# Fitting a nanobody to an Mrr domain protein

The surface this nanobody covers combines the end of a helix, hydrophobic side chains on two strands, and the polar loops around them. It belongs to the target, a restriction endonuclease type IV Mrr domain-containing protein, whose sequence here may be just one domain.

Target sequence: MNRSLPESQEHQDLVSMMVRHFEKEGYTAINADIPGMTKPAIIYGTNRNHVPDLTAMKSSTFIILEAETSDTILDDHTTSQWSLFADAARKAGGEFHVVVPKGSRSVAEQRAANLGISIDTIWTPK

Starting nanobody: QVQLVESGGGLVQVGGSLRLSCVVSGSILPNSLMGWYRQAPGKRREMVADIFYTGFTMYAGSVKGRFTISRDNAKKTSYLQMNNVKPEDTGVYYCRLNQSQDYWGQGTQVTVSS

In silico complex, binder last:
């Protein structure tokens, strides 16, 4: 497990927001890497392994979701995570989602394009 | 109505092997997720392995390399091959089917003895 910095309160708040939203919208099997919840399963990669911030099921669709703050979207750690999680989602027949702060959608879209990956949904707070 | 029945549990020596089976009665949808979970006394039920309809598998770190999940859609069955078992593998093993909703079996006891 290789995150270069401790998770910030903003990062945890984004994950918690998505947990509440997914619960409200009827997602099941919600696991989240925040205090008081069951962590998602580790995803094994060739070079690095990562634990998603959140996994869930929407009907039979597996969702892997990662939260990023505006100052971490471009980090090397984020490159490793997004590449691994997008590939795992594709292999599972599921979806890769990202949540970012308000105003960071365009940066996340550009980063995904630069990495050559698809993000199925980018979430932002209102 | 969908029902899941586990079998194959029992007593196994440390380092040994055991194969669990889970048969689904009723309809399985094409996009279903099958899995195995376990629960030791006083602990939360934990994921052991998942197998997606695509054949993609995921494992808990504690069992990766030792356990193998598979599914036979024609027989509506999932299997958990448990190799090189350890005392911490002791618990009740539950089969899971997630499709339009979550279905769970009643569980089968696995006890690892020295």
């Amino acid at each position: 497990m290789n995150r270069s910095l401790p998770e910030s309160q903003e990062h945890q708040d984004l994950v918690s927001m998505m947990v509440r939203h997914f619960e409200k919208e009827g997602y099941t099997a919600i696991n989240a890497d925040i205090p008081g919840m069951t962590k998602p399963a580790i995803i094994y990669g060739t070079n690095r392994n990562h634990v998603p911030d959140l996994t869930a099921m929407k009907s039979s669709t597996f969702i892997i979701l990662e939260a990023e703050t505006s100052d971490t979207i471009l980090d090397d750690h984020t490159t490793s995570q997004w590449s691994l999680f997008a590939d795992a989602a594709r292999k599972a027949g599921g979806e890769f989602h990202v949540v970012v702060p308000k105003g960071s959608r365009s940066v996340a879209e550009q980063r995904a394009a630069n990495l050559g990956i698809s993000i199925d949904t980018i979430w932002t707070p209102k | 109505q969908v029902q899941l029945v586990e079998s194959g549990g029992g007593l196994v020596q440390v380092g040994g092997s055991l194969r669990l089976s889970c048969v689904v009665s009723g309809s399985i949808l094409p996009n279903s997720l099958m899995g195995w979970y376990r629960q030791a006394p006083g602990k939360r039920r934990e994921m052991v392995a998942d197998i997606f309809y695509t054949g993609f598998t995921m494992y808990a770190g504690s069992v990766k390399g030792r356990f193998t999940i598979s599914r036979d859609n024609a027989k509506k069955t999932s299997y958990l091959q448990m190799n090189n078992v350890k005392p911490e593998d002791t618990g009740v093993y539950y089969c899971r089917l997630n499709q339009s909703q979550d279905y769970w079996g009643q569980g089968t006891q696995v006890t690892v003895s020295s």

All structures and outcomes here come from computation, and none has been measured. Numbering runs sequentially along each chain, without an antibody numbering scheme. Each candidate changes the best nanobody so far, called the template, and is compared with it.

## CDR2 and the helix end

Binder Phe56, in CDR2, lies against the target's helical Ala88, Lys91 and Ala92. What follows from changing phenylalanine 56 to tyrosine?

Prediction: Affinity increases greatly, and this becomes the template. Tyr56 keeps the same partners, so the contacts alone do not explain the gain. The ring may preserve the packing while its hydroxyl suits a partly exposed site.

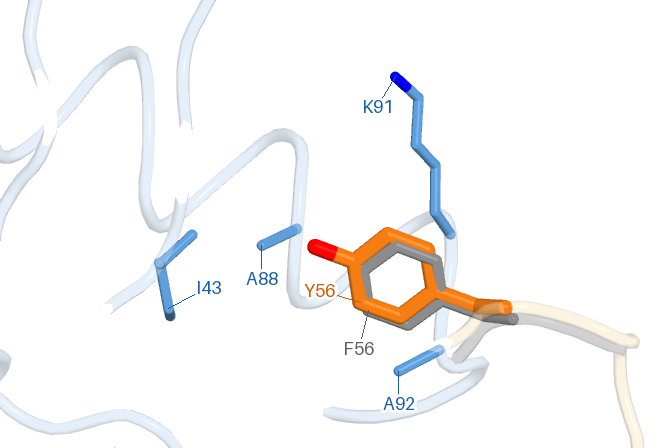
Phenylalanine 56 to tyrosine beside target Ala88, Lys91 and Ala92, with the old side chain gray, the new one orange and target residues blue. Each close-up shows one of several predicted models, with close polar atoms joined by dashes; the text follows the consensus of the predictions, so the two can differ.

Binder Phe52 rests on target Phe62 and Ala92, while Ser32 grazes target Ser60 and Tyr59 brushes target Ile42 and Tyr44. How does a candidate fare with serine 32 to threonine, phenylalanine 52 to tryptophan and tyrosine 59 to isoleucine?

Prediction: It ranks worse. Trp52 keeps both partners, Thr32 has no lasting contact, and Ile59 only skims Tyr44. The larger ring may fit less well, but any of the changes could be responsible.

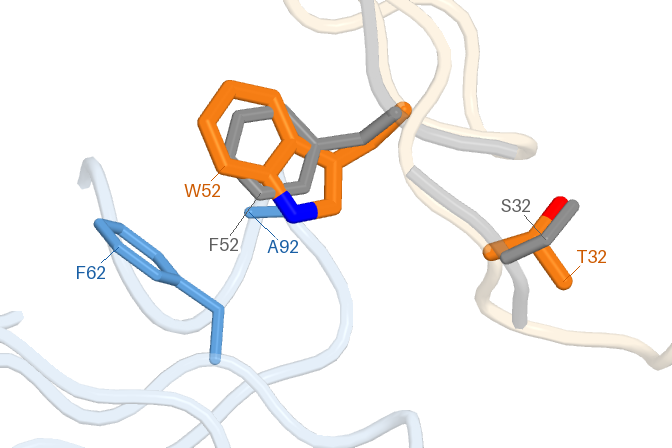
Phenylalanine 52 to tryptophan and serine 32 to threonine, with target Phe62 and Ala92.

Binder Asn31 in CDR1 and Arg96 in CDR3 lightly touch target Ser60 and Ala29, respectively. What about asparagine 31 to threonine and arginine 96 to methionine, with phenylalanine 52 to methionine against target Phe62 and Ala92?

Prediction: The candidate scores far below the template, with no reliable placement on the target. Losing the aromatic ring beside Phe62 is one plausible cause.

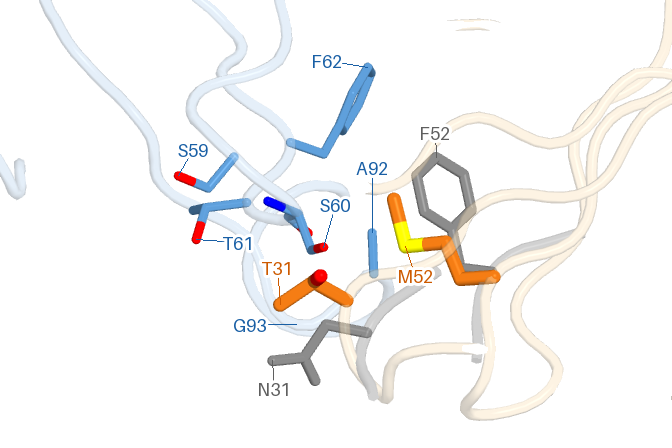
Phenylalanine 52 to methionine and asparagine 31 to threonine, laid onto the template's pose near target Ser60, Phe62 and Ala92.

Binder Thr54 hydrogen-bonds to the backbone of target Lys91 and sits against Ala92; binder Asn31 and Ser100 graze target Ser60. What is the effect of asparagine 31 to glutamate, threonine 54 to proline and serine 100 to glutamate?

Prediction: Affinity decreases sharply, and the binding geometry becomes uncertain. Proline cannot donate a hydrogen bond, though the added negative charges may also matter.

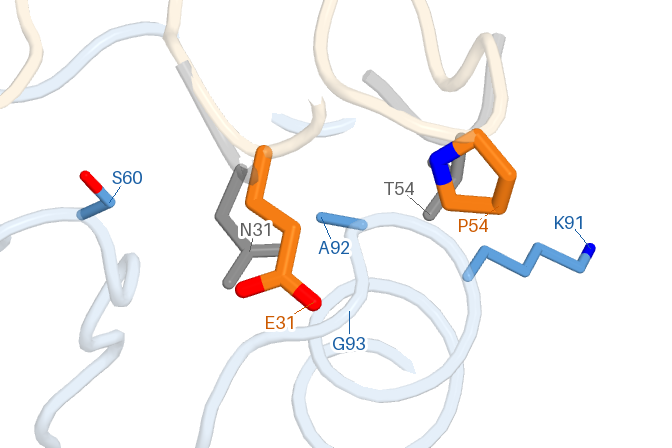
Asparagine 31 to glutamate and threonine 54 to proline, overlaid on the template's pose with target Ser60, Lys91 and Ala92.

Binder Met58, in CDR2, nestles among target Ala41, Ile43 and Phe62. How does this hydrophobic site respond to methionine 58 to tryptophan?

Prediction: The candidate ranks far worse, and no convincing complex emerges. The rigid double ring is probably too bulky for a space that a slimmer chain can fill.

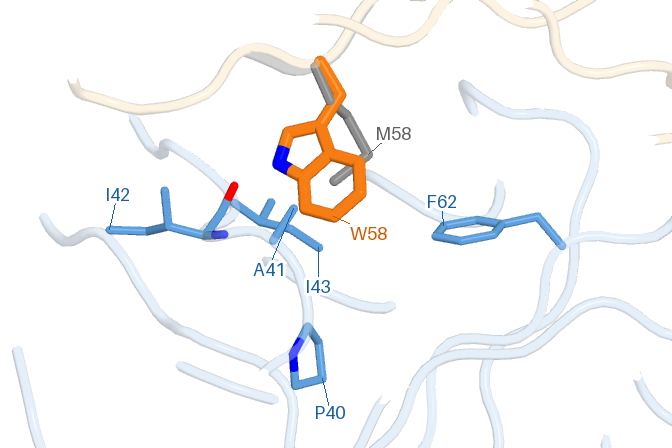
Methionine 58 to tryptophan, placed on the template's pose among target Ala41, Ile43 and Phe62.

Back at the helix end, binder Thr54 meets target Ala92 and the Lys91 backbone. What does threonine 54 to aspartate do by itself?

Prediction: Binding is greatly reduced, with no dependable pose. A helix ends in exposed carbonyl oxygens that favor a hydrogen-bond donor. Aspartate's side chain, like proline's, offers none, and its charge probably repels them despite the nearby lysine.

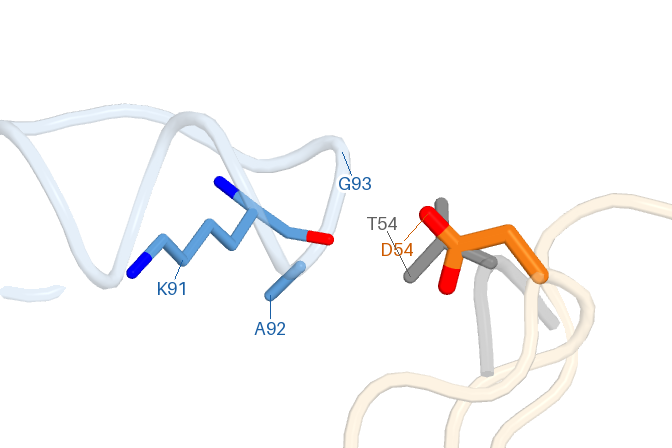
Threonine 54 to aspartate, superimposed on the template's pose beside target Lys91, Ala92 and Gly93.

## Around the target's Met57

Binder Asn98, in CDR3, leans on Met57 of a target strand. What comes of asparagine 98 to valine?

Prediction: Affinity increases, and valine is carried forward. Val98 still contacts Met57, and a nonpolar side chain likely suits methionine better than an amide that must shed water.

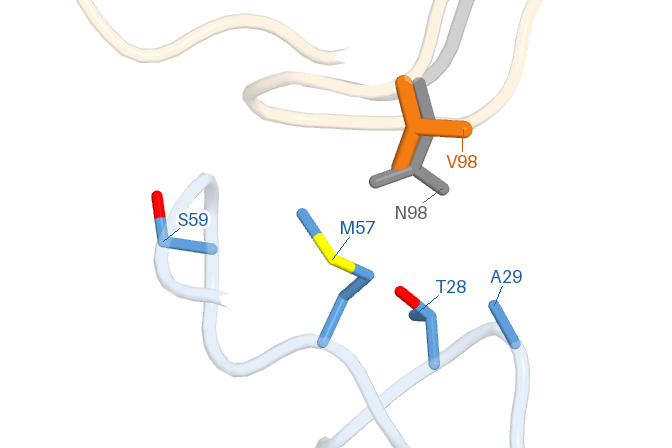
Asparagine 98 to valine, with target Ala29, Met57 and Ser59.

Binder Phe52 contacts target Phe62 and Ala92, Arg96 skims target Ala29, and Ser100 now has no consistent partner. Where do phenylalanine 52 to tyrosine, arginine 96 to asparagine and serine 100 to glycine leave the design?

Prediction: It falls far below the template and lacks a trustworthy pose. A hydroxyl may be unwelcome in this nonpolar spot, or the other changes may unsettle CDR3.

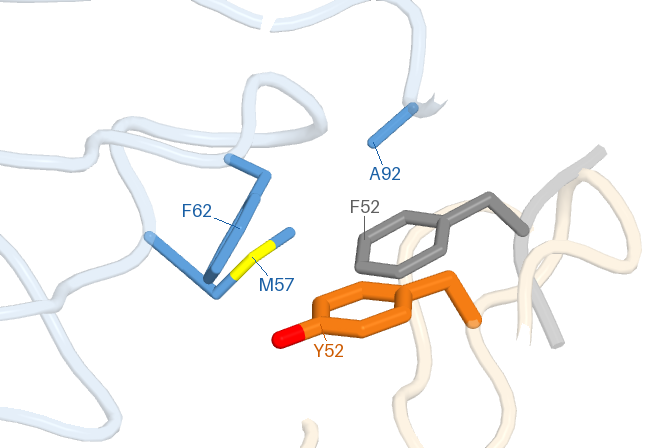
Phenylalanine 52 to tyrosine near target Met57, Phe62 and Ala92.

Binder Leu33, in CDR1, shares target Met57 with Val98. What if leucine 33 to glycine and valine 98 to threonine accompany phenylalanine 52 to tyrosine beside target Phe62 and Ala92?

Prediction: This candidate ranks far worse, its position on the target unresolved. Each change removes nonpolar surface or adds polarity, so together they plausibly weaken the hydrophobic center.

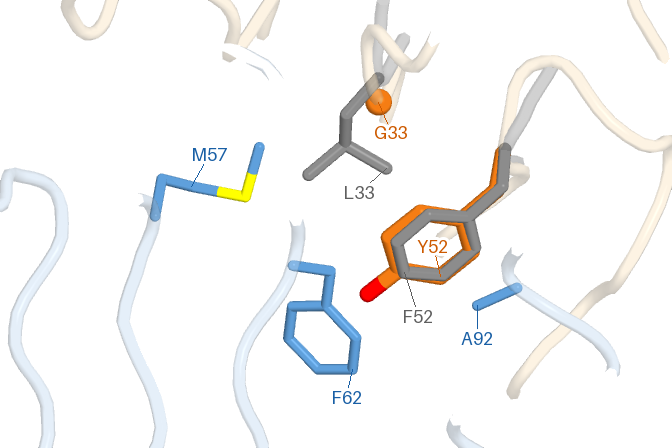
Phenylalanine 52 to tyrosine and leucine 33 to glycine, with target Met57, Phe62 and Ala92.

With binder Leu33 against target Met57, does leucine 33 to isoleucine matter on its own?

Prediction: Binding is essentially unchanged, and the template keeps leucine. Ile33 also meets Met57, suggesting that either hydrophobic shape will serve.

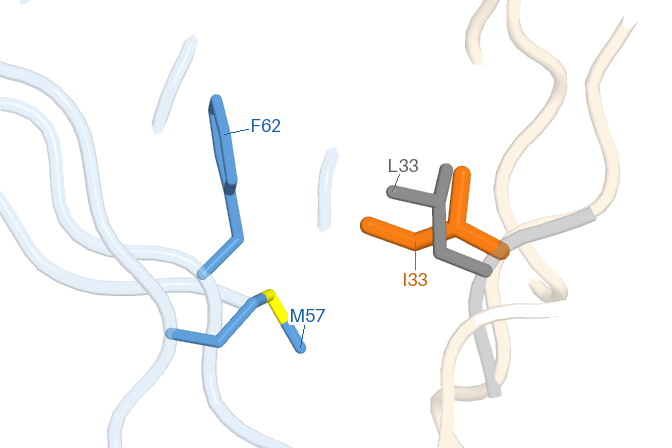
Leucine 33 to isoleucine beside target Met57 and Phe62.

In CDR1, Asn31 and Ser32 brush target Ser60, and Leu33 covers target Met57. What results from asparagine 31 to serine, serine 32 to glycine and leucine 33 to glutamate?

Prediction: Affinity decreases steeply, and the nanobody cannot be placed with confidence. Burying a charge against methionine is a likely cost, although no change is tested separately.

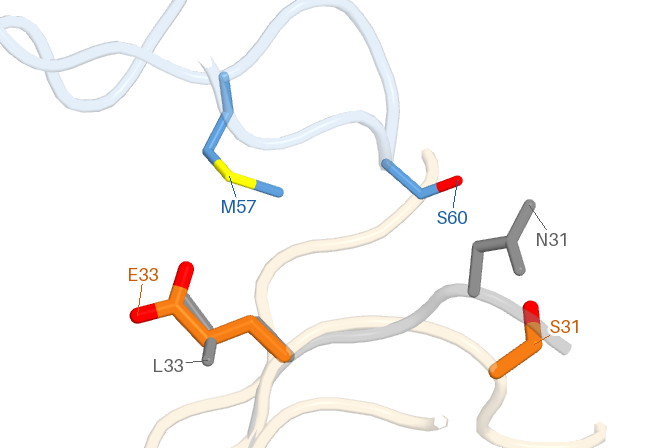
Leucine 33 to glutamate and asparagine 31 to serine, set on the template's pose with target Met57 and Ser60.

## The strands and their bordering loops

Binder Leu33 contacts target Met57, Met58 lies on target Ile43 and Phe62, and Gln99 in CDR3 grazes target Ser59 and Ser60. How do leucine 33 to methionine, methionine 58 to leucine and glutamine 99 to tyrosine combine?

Prediction: The candidate scores above the template and replaces it. Met33 keeps Met57, Leu58 reaches Ala41 as well as Ile43 and Phe62, and Tyr99 settles against Ser60. The binder's framework Met47 also gains contact with target Ala41. Fuller packing probably helps, but the credit cannot be divided.

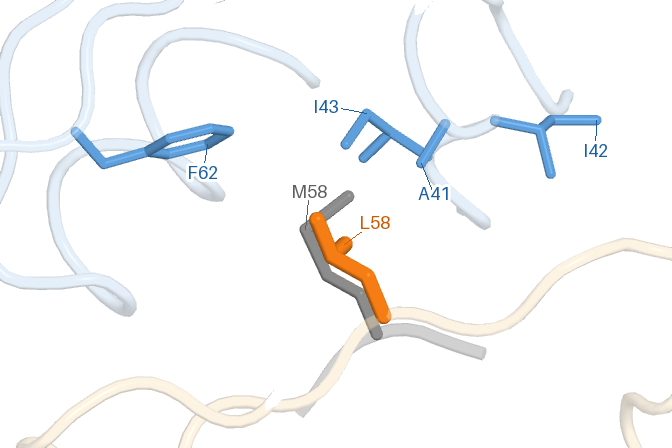
Methionine 58 to leucine among target Ala41, Ile43 and Phe62.

Binder Asp102, in CDR3, only just reaches target Thr28 and Ala29. What does the extra length of aspartate 102 to glutamate do?

Prediction: The ranking is about level, so the template stands. Glu102 rests on Ala29, but this peripheral contact seems to add little.

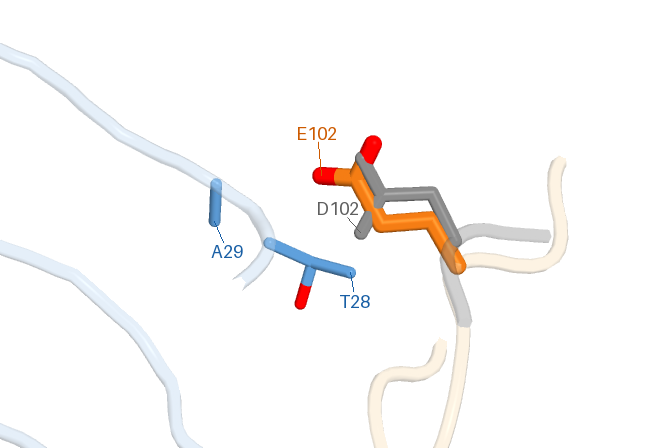
Aspartate 102 to glutamate near target Thr28 and Ala29.

Binder Met33 lies on target Met57, Tyr59 skims target Ile42 and Tyr44, and Asp102 grazes target Thr28 and Ala29. What about methionine 33 to isoleucine, tyrosine 59 to tryptophan and aspartate 102 to tryptophan?

Prediction: Binding is much reduced. Ile33 retains Met57, Trp59 brushes Ala41 and Tyr44, and Trp102 hydrogen-bonds to Thr28 while covering Ala29. These contacts do not explain the loss. Since isoleucine was tolerated earlier, the bulky tryptophans are the likelier suspects.

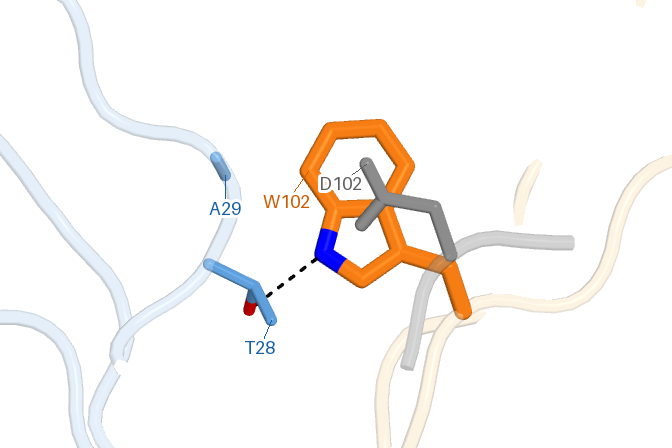
Aspartate 102 to tryptophan beside target Thr28 and Ala29.

Binder Phe52 sits on target Phe62 and Ala92, Tyr59 brushes target Ile42 and Tyr44, and Tyr99 covers target Ser60. How do phenylalanine 52 to leucine, tyrosine 59 to alanine and tyrosine 99 to histidine fare?

Prediction: The candidate ranks far worse. Leu52 and Ala59 keep their partners, while His99 instead forms a backbone hydrogen bond with target Thr28. Binder Thr54 trades the backbone of target Lys91 for that of Ala92, and Leu58 loses target Ile43. The smaller side chains may let the nanobody shift.

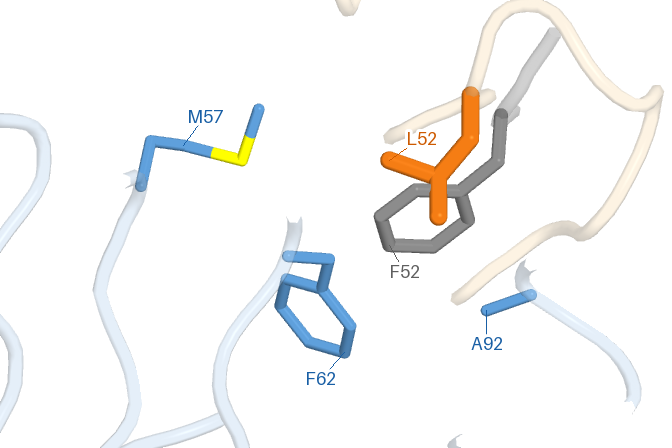
Phenylalanine 52 to leucine, with target Met57, Phe62 and Ala92.

Binder Asn31 grazes target Ser60, Thr57 in CDR2 has no stable partner, and Asp102 skims target Thr28 and Ala29. What follows from asparagine 31 to arginine, threonine 57 to alanine and aspartate 102 to glutamate?

Prediction: Affinity increases, and all three changes are kept. Arg31 still only brushes Ser60, Ala57 has no lasting contact, and Glu102 rests on Ala29. Glutamate alone made little difference, so the other changes or the combination probably matter, in a way the contacts do not reveal.

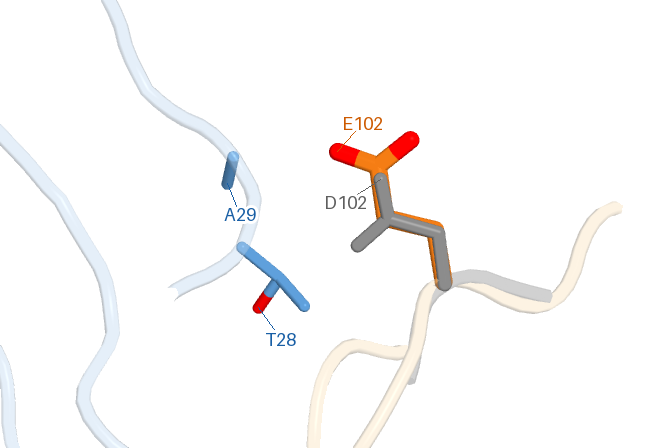
Aspartate 102 to glutamate, with target Thr28 and Ala29.

## The whole interface

That candidate is the overall best, ranking far above the start with a confidently modelled interface. It carries Arg31, Met33, Tyr56, Ala57, Leu58, Val98, Tyr99 and Glu102.

Final nanobody: QVQLVESGGGLVQVGGSLRLSCVVSGSILPRSMMGWYRQAPGKRREMVADIFYTGYALYAGSVKGRFTISRDNAKKTSYLQMNNVKPEDTGVYYCRLVYSQEYWGQGTQVTVSS

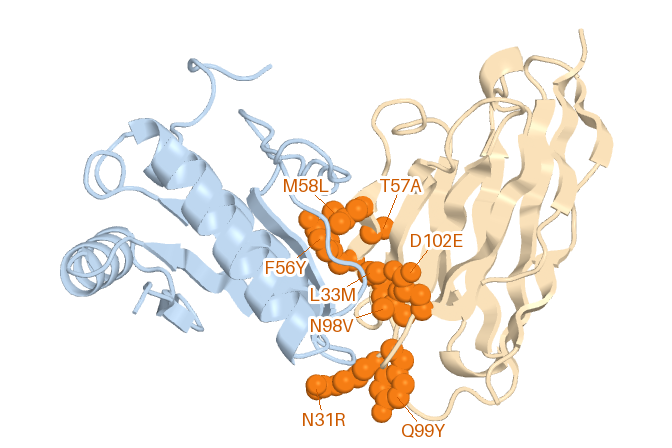
The final complex, with the target pale blue, the binder pale orange and side chains that differ from the start as orange spheres.

At the target's helix end, the predictions favor tyrosine at binder position 56 over Ala88, Lys91 and Ala92, and threonine at 54 bonding to the Lys91 backbone. Target Phe62 and Ala92 appear to suit Phe52: every candidate replacing it ranks worse, though always with other changes present. Target Met57 favors nonpolar partners, with valine at 98 and methionine, leucine or isoleucine at 33. Target Ile43 suits a medium-sized hydrophobic residue at 58, such as leucine.

At the rim, binder Tyr53 meets target Gly93, Lys64 meets Tyr44, Tyr99 meets Ser60 and Glu102 meets Ala29, though none is shown to help by itself. The predictions argue most clearly against aspartate at 54 and tryptophan at 58, and more tentatively against glycine or a charge at 33 and replacing Tyr59.